Reading a Nanobody Interface: Swaps Against a RidA Family Protein

A phenylalanine on a helix of the target is the landmark of this site: four side chains of the starting binder lean against it. The target is a RidA family protein from Streptomyces, and the binder is a nanobody, which makes most of its contacts through three loops, CDR1 to CDR3. Every structure and every binding outcome here is computed, not measured, and may be mistaken.

Target sequence: MPSTLGRVRSVGRGFRAEVVSGHTRTLYCSGQTAMDAEGKPQHEGDMAAQLALSLDNLEAVLGEAGMSLANLVRLNVYTTDVDRLFPHYGVLAARLGAAGVAPATTMLGVARLAVPGQLVELEGTAVA
Starting nanobody: EVQLVESGGGLVQAGGSLRLSCVASGITIRNRYLAWYRQPPGNERDWVATITPDKLQYADSVKGRFTVSRDNAKNTLYLQMNSLEPEDTATYYCWDFFTEIWGQGTLVTVSS

A model of the two together, with the target as the first chain:
Amino acid sequence: MPSTLGRVRSVGRGFRAEVVSGHTRTLYCSGQTAMDAEGKPQHEGDMAAQLALSLDNLEAVLGEAGMSLANLVRLNVYTTDVDRLFPHYGVLAARLGAAGVAPATTMLGVARLAVPGQLVELEGTAVA
Amino acid sequence: EVQLVESGGGLVQAGGSLRLSCVASGITIRNRYLAWYRQPPGNERDWVATITPDKLQYADSVKGRFTVSRDNAKNTLYLQMNSLEPEDTATYYCWDFFTEIWGQGTLVTVSS
């Protein structure tokens, strides 16, 4: 059965939006932080390393559902320090771009994340 | 349609200078969060510099040598690169945070 996933991107007033159609599955990912496979926090104090591992963990969650980064349509980024994260965010965006995807994204500063020592958390939504 | 177009790259001897330009269309760069990144051959894309309405930030490897600025009248982001080293060889990209759009890149080669 042919299925055509439609992804129509727009940039209105300097902000990105995306209309998604033709998908039959939606994956809502729990937030991913810099945890190892046993749930132990890693890279305390290191925003860049925490961001990289959080994205690796998000990619792993996508893989368990038979998806990849290319299936992301929405990304929420939560951080305890927006100014510290901002220099590293473009590396995340480039990694997503290499996968052929630019999900609609919101970045917010929060007072803290649930696990002490975690500086960034990624919440993804994906479709197929 | 939003576009960012980099230019000004080229071959330069170590110790030399270059100024890169990133011309924006479809957005006004006034008050935007903009950045320069670079991708050395065979490596991942690295952050170089960020300009926001309030501040300038630089990677440690370029502090004191590179200066980011914007010209609102020309809708252009600049990267002035001084005291260039062979390690600065890379394709340089400009990037807009809110649209997450990248330019196509401009190659800088620094010869020893």

Residues are numbered sequentially along each chain shown. The landmark is target Phe86. Around it lie Asp83, Pro87, Tyr89, Gly90 and Ala93 on helices, Phe15, Arg16, Thr105 and Met107 on strands, and Gly14 in a loop. Each round tests its swaps on the current lead, which changes only when a variant is predicted to bind better. Try to answer each problem before reading its solution.

Round 1. Problem: Take isoleucine 27 to leucine (CDR1), threonine 50 to isoleucine (CDR2) and threonine 99 to glutamate (CDR3). Is this set likely to be harmful to binding?
Solution: No, it is likely neutral, and the starting design remains the current lead. Binder residue 27 has little contact with the target before or after. Ile50 keeps Thr50's contact with target Phe86 and adds Pro87. Thr99 touches Gly14 and bonds through its backbone to Arg16, whereas Glu99 forms a salt bridge with target Arg9. Elsewhere, contacts to Val11, Gly90 and Arg16 disappear. Gains and losses may simply offset each other.

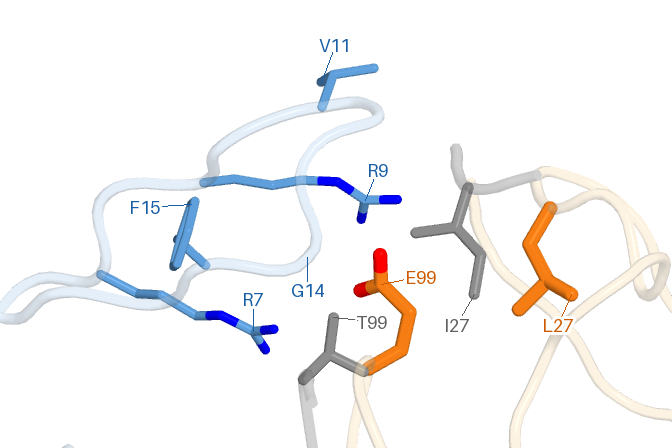
Threonine 99 to glutamate and isoleucine 27 to leucine, with the old side chains in gray, the new ones in orange, and target residues Arg7, Arg9, Val11, Gly14 and Phe15 in blue. Each close-up shows one of several predicted models, with close polar atoms joined by dashes; the text follows the consensus of the predictions, so the two can differ.

Round 2. Problem: Take lysine 55 to arginine (CDR2) and tryptophan 95 to isoleucine (CDR3). Does this pair sacrifice binding strength?
Solution: Yes, some strength is predicted to be sacrificed, and the lead stays. In the lead, Lys55 forms a salt bridge with target Asp83, and Trp95 lies against Phe86, Tyr89, Gly90 and Ala93. The variant has no reliable modelled placement, so its new contacts cannot be read. Arginine keeps the positive charge while isoleucine gives up a broad aromatic surface, which makes position 95 the likelier source of trouble, though the pair is never separated.

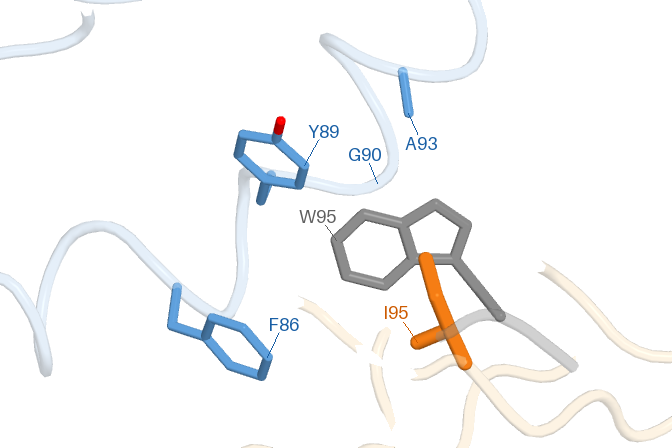
Tryptophan 95 to isoleucine, beside target residues Phe86, Tyr89, Gly90 and Ala93.

Round 3. Problem: Take threonine 50 to serine (CDR2), phenylalanine 97 to arginine and phenylalanine 98 to asparagine (both CDR3). Rank the variant against the current lead: which binds the target more strongly?
Solution: The lead is predicted to bind more strongly, so it stays. Its Thr50 touches Phe86, its Phe97 covers Phe86, Tyr89 and Met107, and its Phe98 rests on Phe15. The model cannot settle where the variant sits. A plausible reason is that a charged and a polar side chain replace two greasy ones against a largely greasy surface, but the three swaps share the result.

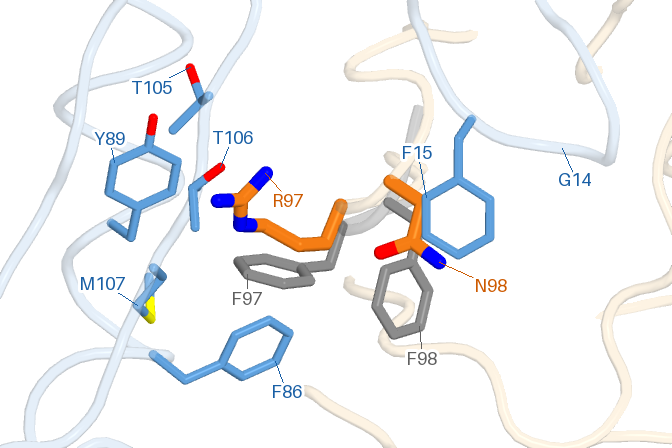
Phenylalanine 97 to arginine and phenylalanine 98 to asparagine, near target residues Phe15, Phe86, Tyr89, Thr105 and Met107.

Round 4. Problem: Take threonine 50 to asparagine, in CDR2. Is this swap likely to be harmful to binding?
Solution: No, it is likely neutral, and the lead is unchanged. Thr50 touches target Phe86, and Asn50 does the same. Both are small, uncharged polar side chains, which may be why the model barely distinguishes them.

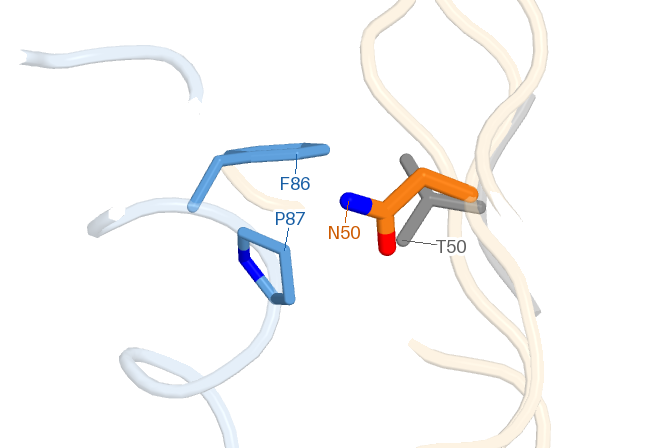
Threonine 50 to asparagine, beside target residues Phe86 and Pro87.

Round 5. Problem: Take glutamine 57 to leucine (CDR2) and phenylalanine 98 to threonine (CDR3). Does this pair sacrifice binding strength?
Solution: Yes, strength is expected to drop, and the lead stays. Gln57 only grazes target Asp83, while Phe98 rests on Phe15. No trustworthy contacts can be read for the variant. Threonine is smaller and more polar than phenylalanine, so lost greasy contact at 98 is a reasonable suspicion, but leucine 57 cannot be cleared.

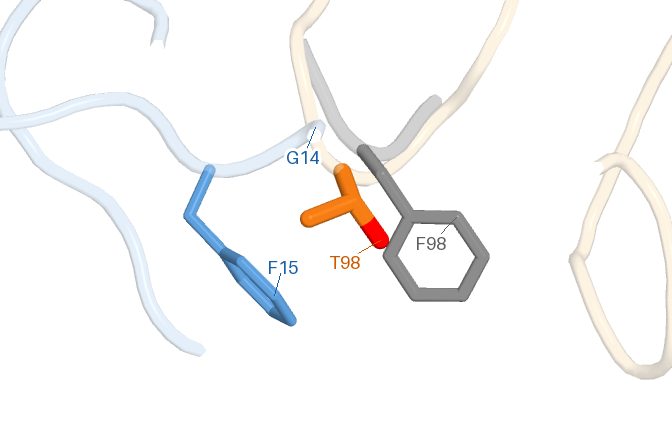
Phenylalanine 98 to threonine, near target residues Gly14 and Phe15.

Round 6. Problem: Take phenylalanine 97 to tyrosine, in CDR3. Rank the variant against the current lead: which binds the target more strongly?
Solution: Neither; the two are predicted to be equivalent, and the lead stays. Tyr97 touches the same target residues as Phe97: Phe86, Tyr89 and Met107. The aromatic ring is kept, and the added hydroxyl seems to bring neither benefit nor cost.

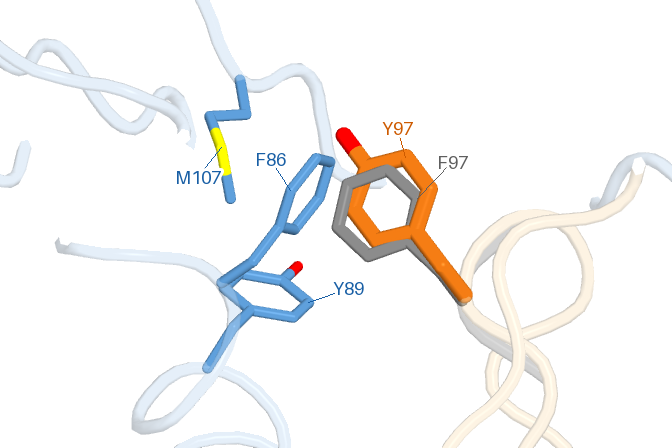
Phenylalanine 97 to tyrosine, beside target residues Phe86, Tyr89 and Met107.

Round 7. Problem: Take lysine 55 to tyrosine (CDR2) and threonine 99 to valine (CDR3). Is this pair likely to be harmful to binding?
Solution: Yes, it is likely harmful, and the lead stays. Lys55 pairs with target Asp83 through opposite charges. Thr99 touches Gly14 and bonds to Arg16 through its backbone. The variant's placement is too uncertain to interpret. Tyrosine cannot replace lysine's positive charge, which may explain part of the loss, but valine 99 arrives at the same time.

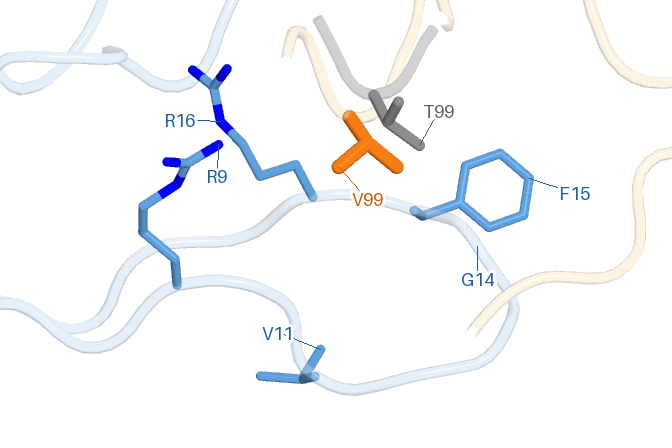
Threonine 99 to valine, near target residues Arg9, Val11, Gly14, Phe15 and Arg16.

Round 8. Problem: Take arginine 32 to glycine and tyrosine 33 to glycine, neighbors in CDR1. Does this pair sacrifice binding strength?
Solution: Yes, the model expects strength to be sacrificed, and the lead stays. The side chain of Arg32 hydrogen-bonds to the backbone of target Gly14, and Tyr33 lies against Phe86. Glycine has no side chain to do either job, a likely reason for the loss. How the blame divides between the two positions is unknown, and the variant has no dependable contacts to consult.

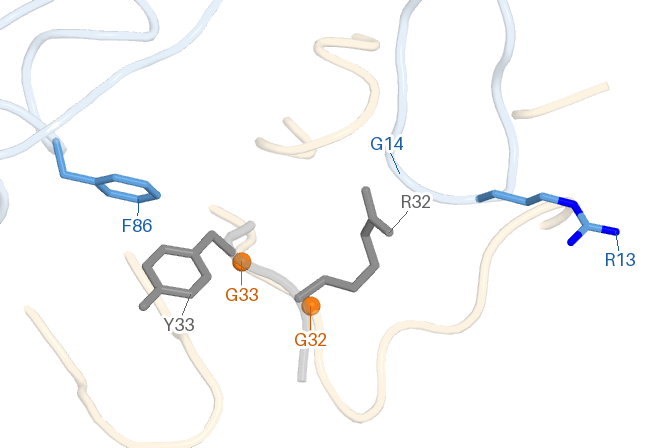
Arginine 32 to glycine and tyrosine 33 to glycine, near target residues Arg13, Gly14 and Phe86.

Round 9. Problem: Take phenylalanine 97 to serine and glutamate 100 to alanine, both in CDR3. Rank the variant against the current lead: which binds the target more strongly?
Solution: Neither; they look equivalent in the predictions, and the lead stays. Ser97 keeps contact with target Phe86 and Tyr89 but loses Met107. Glu100 forms a salt bridge with Arg16 and hydrogen bonds to Tyr89 and Thr105, while Ala100 has no steady contact at all. The contacts alone would suggest a loss, and they don't explain why none is predicted.

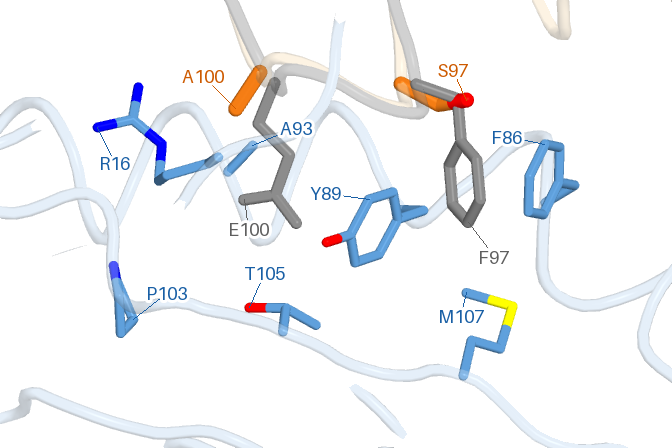
Glutamate 100 to alanine and phenylalanine 97 to serine, near target residues Arg16, Phe86, Tyr89, Thr105 and Met107.

Round 10. Problem: Take tyrosine 33 to aspartate, in CDR1. Is this swap likely to be harmful to binding?
Solution: Yes, it is likely harmful, and the lead stays. Tyr33 rests on target Phe86, and after the swap the modelled placement is no longer reliable. This is a single change, so the predicted loss belongs to it. The probable reason is that a negatively charged side chain is a poor partner for a greasy aromatic one.

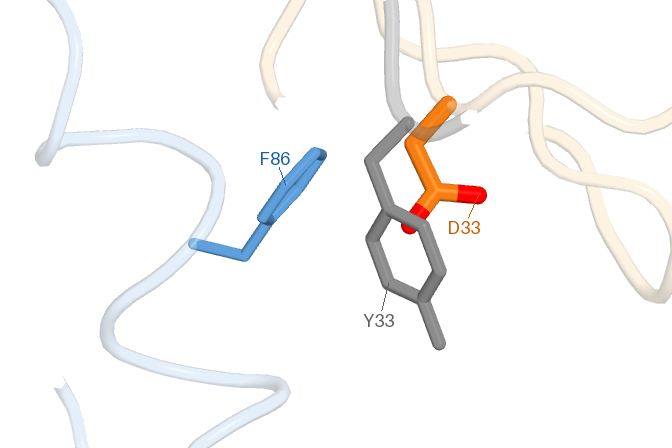
Tyrosine 33 to aspartate, beside target residue Phe86.

Round 11. Problem: Take tyrosine 33 to glutamate (CDR1), glutamine 57 to leucine (CDR2) and phenylalanine 97 to methionine (CDR3). Does this set sacrifice binding strength?
Solution: Yes, a loss of strength is predicted, and the lead stays. Tyr33 and Phe97 both touch target Phe86, Phe97 also reaches Tyr89 and Met107, and Gln57 has only slight contact with Asp83. The variant's contacts are unresolved. Glutamate again sets a negative charge against Phe86, which probably contributes, though the other two swaps may too.

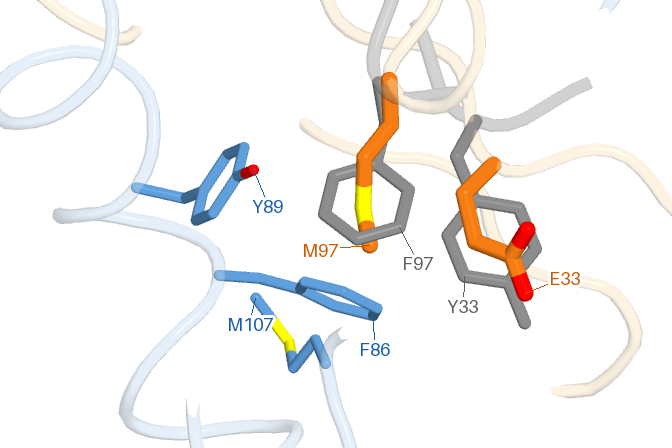
Phenylalanine 97 to methionine and tyrosine 33 to glutamate, near target residues Phe86, Tyr89 and Met107.

Round 12. Problem: Take phenylalanine 97 to isoleucine, threonine 99 to glutamate and glutamate 100 to tyrosine, all in CDR3. Rank the variant against the current lead: which binds the target more strongly?
Solution: The variant appears stronger in the predictions, and it becomes the current lead with all three swaps. Ile97 still touches target Phe86 and Tyr89 but gives up Met107. Glu99 now forms a salt bridge with Arg16, the job Glu100 held. Tyr100 keeps the hydrogen bonds to Tyr89 and Thr105 and also lies against Ala93, Leu96, Ala102 and Pro103. That larger aromatic contact is a likely contributor, but the three swaps are not separated.

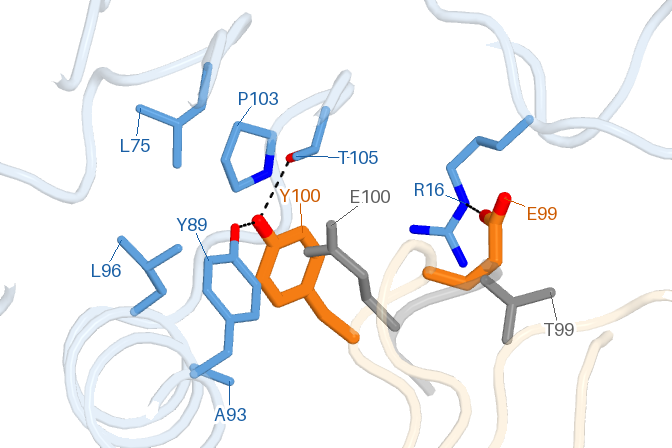
Glutamate 100 to tyrosine and threonine 99 to glutamate, near target residues Arg16, Tyr89, Ala93, Leu96, Pro103 and Thr105.

Round 13. Problem: Take arginine 32 to glycine (CDR1), threonine 52 to isoleucine (CDR2) and phenylalanine 98 to leucine (CDR3). Is this set likely to be harmful to binding?
Solution: Yes, it is likely very harmful, and the lead stays. In the lead, Arg32 hydrogen-bonds to the backbone of target Gly14, Thr52 touches Phe86, and Phe98 reaches Phe86, Thr105 and Met107. The variant cannot be placed with confidence. Glycine removes Arg32's hydrogen-bonding side chain, one plausible cause among three.

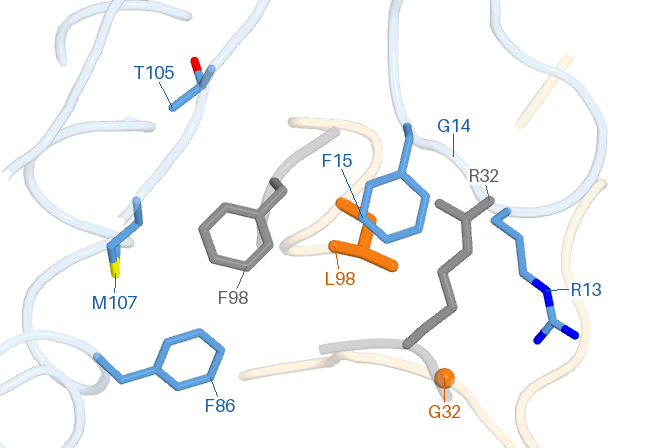
Phenylalanine 98 to leucine and arginine 32 to glycine, near target residues Gly14, Phe15, Phe86, Thr105 and Met107.

Round 14. Problem: Take tyrosine 33 to isoleucine (CDR1) and isoleucine 101 to leucine (CDR3). Does this pair sacrifice binding strength?
Solution: No, strength is predicted to improve, and both swaps carry forward into a new lead. Ile33 still rests on target Phe86, as Tyr33 did. Residue 101 has no steady target contact in either form. Arg32 gains contact with Phe15 and Glu99 with Arg16, while Tyr37 loses a hydrogen bond to the backbone of Pro87. An uncharged, greasy side chain suits Phe86, though that doesn't show why isoleucine would outdo tyrosine.

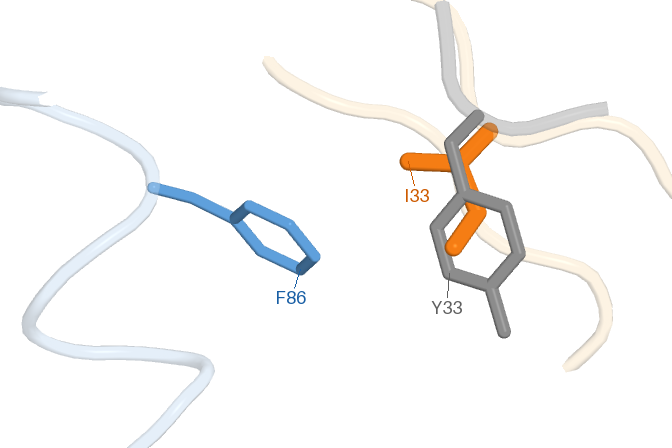
Tyrosine 33 to isoleucine, beside target residue Phe86.

Round 15. Problem: Take isoleucine 27 to leucine (CDR1) and leucine 101 to tyrosine (CDR3). Rank the variant against the current lead: which binds the target more strongly?
Solution: Neither; they are predicted to be about equal, and the lead stays. Leu27 makes only slight contact, much like Ile27. Tyr101 does reach target Gly14 and Arg16, where Leu101 touches nothing steadily. Meanwhile, Arg32's hydrogen bond moves from the backbone of Gly14 to that of Arg13. Extra contact at 101 evidently need not mean stronger predicted binding.

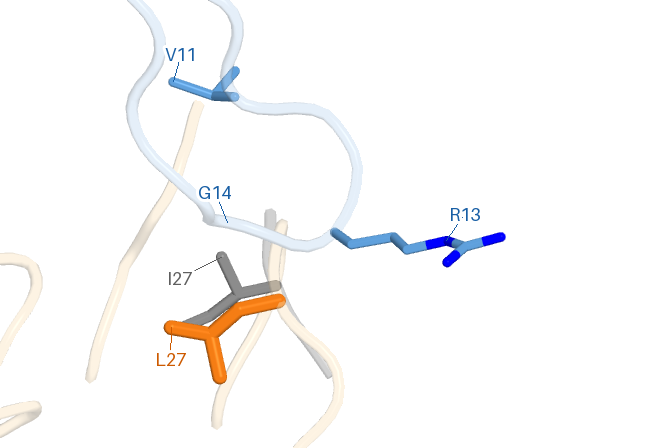
Isoleucine 27 to leucine, near target residues Val11, Arg13 and Gly14.

Round 16. Problem: Take phenylalanine 98 to leucine, in CDR3. Is this swap likely to be harmful to binding?
Solution: No, it is likely beneficial, and leucine 98 joins the current lead. Phe98 touches target Phe86 and Met107, while Leu98 keeps only Met107. Leucine is still greasy, which fits Met107, but the contacts do not explain the gain. As a lone swap, it also makes leucine 98 a less likely culprit in round 13.

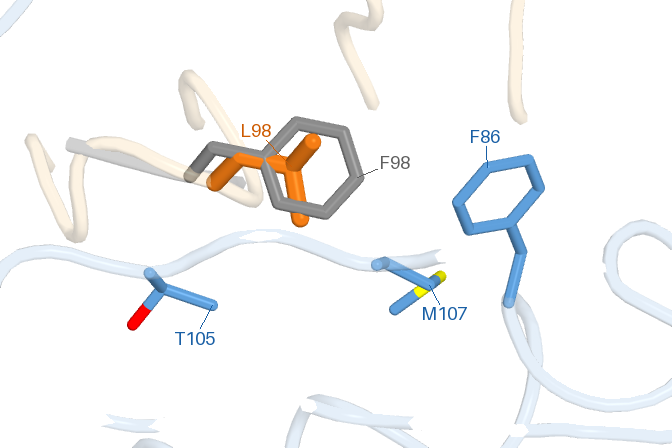
Phenylalanine 98 to leucine, near target residues Phe86, Thr105 and Met107.

Round 17. Problem: Take glycine 26 to proline (CDR1) and tyrosine 100 to alanine (CDR3). Does this pair sacrifice binding strength?
Solution: Yes, a large share of strength is predicted to be sacrificed, and the lead stays. Residue 26 has no steady target contact before or after. Tyr100 hydrogen-bonds to target Tyr89 and Thr105 and lies against Ala93, Leu96, Ala102 and Pro103; Ala100 only brushes Ala102. Losing that aromatic, hydrogen-bonding side chain is the likely main cause, although proline 26 could also do harm.

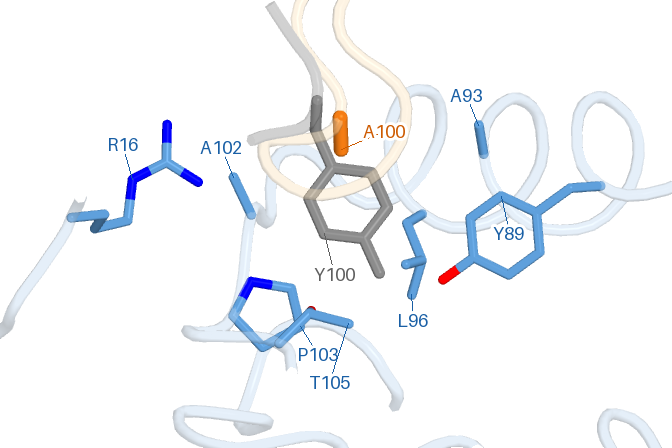
Tyrosine 100 to alanine, near target residues Tyr89, Ala93, Leu96, Ala102, Pro103 and Thr105.

Round 18. Problem: Take isoleucine 27 to leucine (CDR1) and threonine 50 to isoleucine (CDR2). Rank the variant against the current lead: which binds the target more strongly?
Solution: The variant appears stronger by prediction, and both swaps enter the current lead. Ile50 keeps Thr50's contact with target Phe86 and adds Pro87. Leu27 has only slight contact with Arg13 and Gly14. Nearby, Val2 now touches Gly14, and Gly26 forms a backbone-to-backbone hydrogen bond with it. Greasy isoleucine against Phe86 and Pro87 is a sensible partial reason, but the two swaps come together.

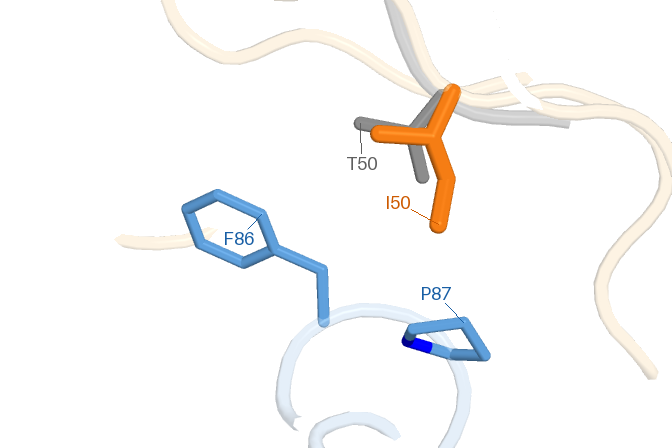
Threonine 50 to isoleucine, beside target residues Phe86 and Pro87.

Round 19. Problem: Take lysine 55 to alanine (CDR2) and leucine 98 to phenylalanine (CDR3). Is this pair likely to be harmful to binding?
Solution: Yes, it is likely very harmful, and the lead stays. Lys55 touches target Asp83 and forms a salt bridge with it; Ala55 has no steady contact. Phe98 still reaches Met107, as Leu98 does. Glu99 gains a salt bridge with Arg16, but Val2 and Gly26 lose their contacts with Gly14. Losing the positive charge opposite Asp83 probably matters, while phenylalanine 98 also undoes a swap that was favored alone.

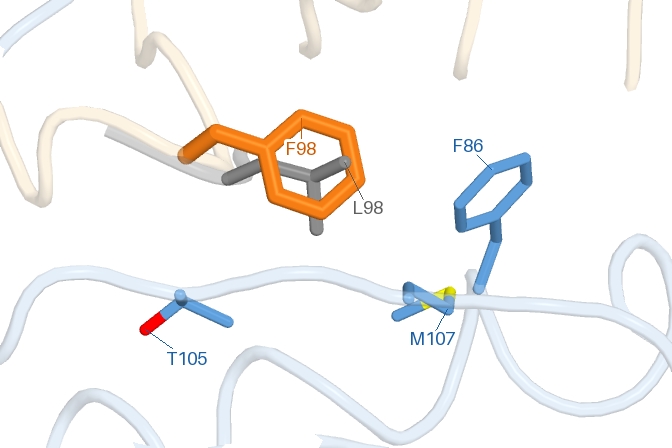
Leucine 98 to phenylalanine, near target residues Phe86, Thr105 and Met107.

The overall best is therefore the lead from round 18, predicted to bind far more strongly than the starting design.

Best design: EVQLVESGGGLVQAGGSLRLSCVASGLTIRNRILAWYRQPPGNERDWVAIITPDKLQYADSVKGRFTVSRDNAKNTLYLQMNSLEPEDTATYYCWDILEYLWGQGTLVTVSS

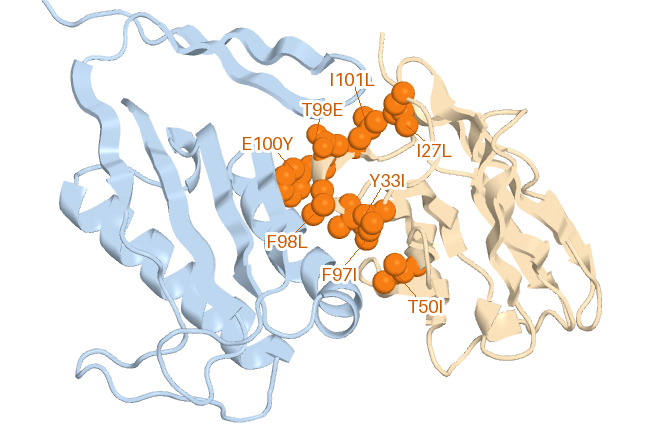
The whole final complex, with the target in pale blue, the binder in pale orange, and the side chains that differ from the start as orange spheres.

What this target wants from a binder

The predictions favor a greasy, uncharged cluster over target Phe86. At binder position 33, isoleucine and tyrosine both serve, while aspartate is disfavored on its own and glutamate or glycine appears only in losing sets. Position 50 tolerates threonine or asparagine, and isoleucine, which adds Pro87, belongs to the best design. Position 97 is forgiving: tyrosine matches phenylalanine, and isoleucine sits in the best design, but arginine and methionine occur only in losing sets. Trp95, set against Tyr89, Gly90 and Ala93, is best kept, though its one replacement was tested alongside another swap.

At position 98, leucine has the clearest support, since it is favored over phenylalanine as a single swap. Asparagine and threonine there appear only in weaker variants.

At position 100, tyrosine is the side chain to seek, for both its hydrogen bonds to Tyr89 and Thr105 and its broad contact with the surface around them. That evidence comes from combined swaps. Glutamate at 99 can meet Arg16, and it is neutral in one set and part of a favored one.

At the edges, keep a positive charge at position 55 to face Asp83. All three replacements there sit in losing variants, even arginine, so lysine itself is the safer choice. Keep Arg32 as well, whose side chain bonds to the target backbone around Gly14; glycine there appears only in losing pairs and sets.

What to avoid, then, is negative charge against Phe86, the loss of Tyr100, and the loss of lysine opposite Asp83. Only the first rests on a single swap; the other two are well-supported suspicions, still to be tested alone.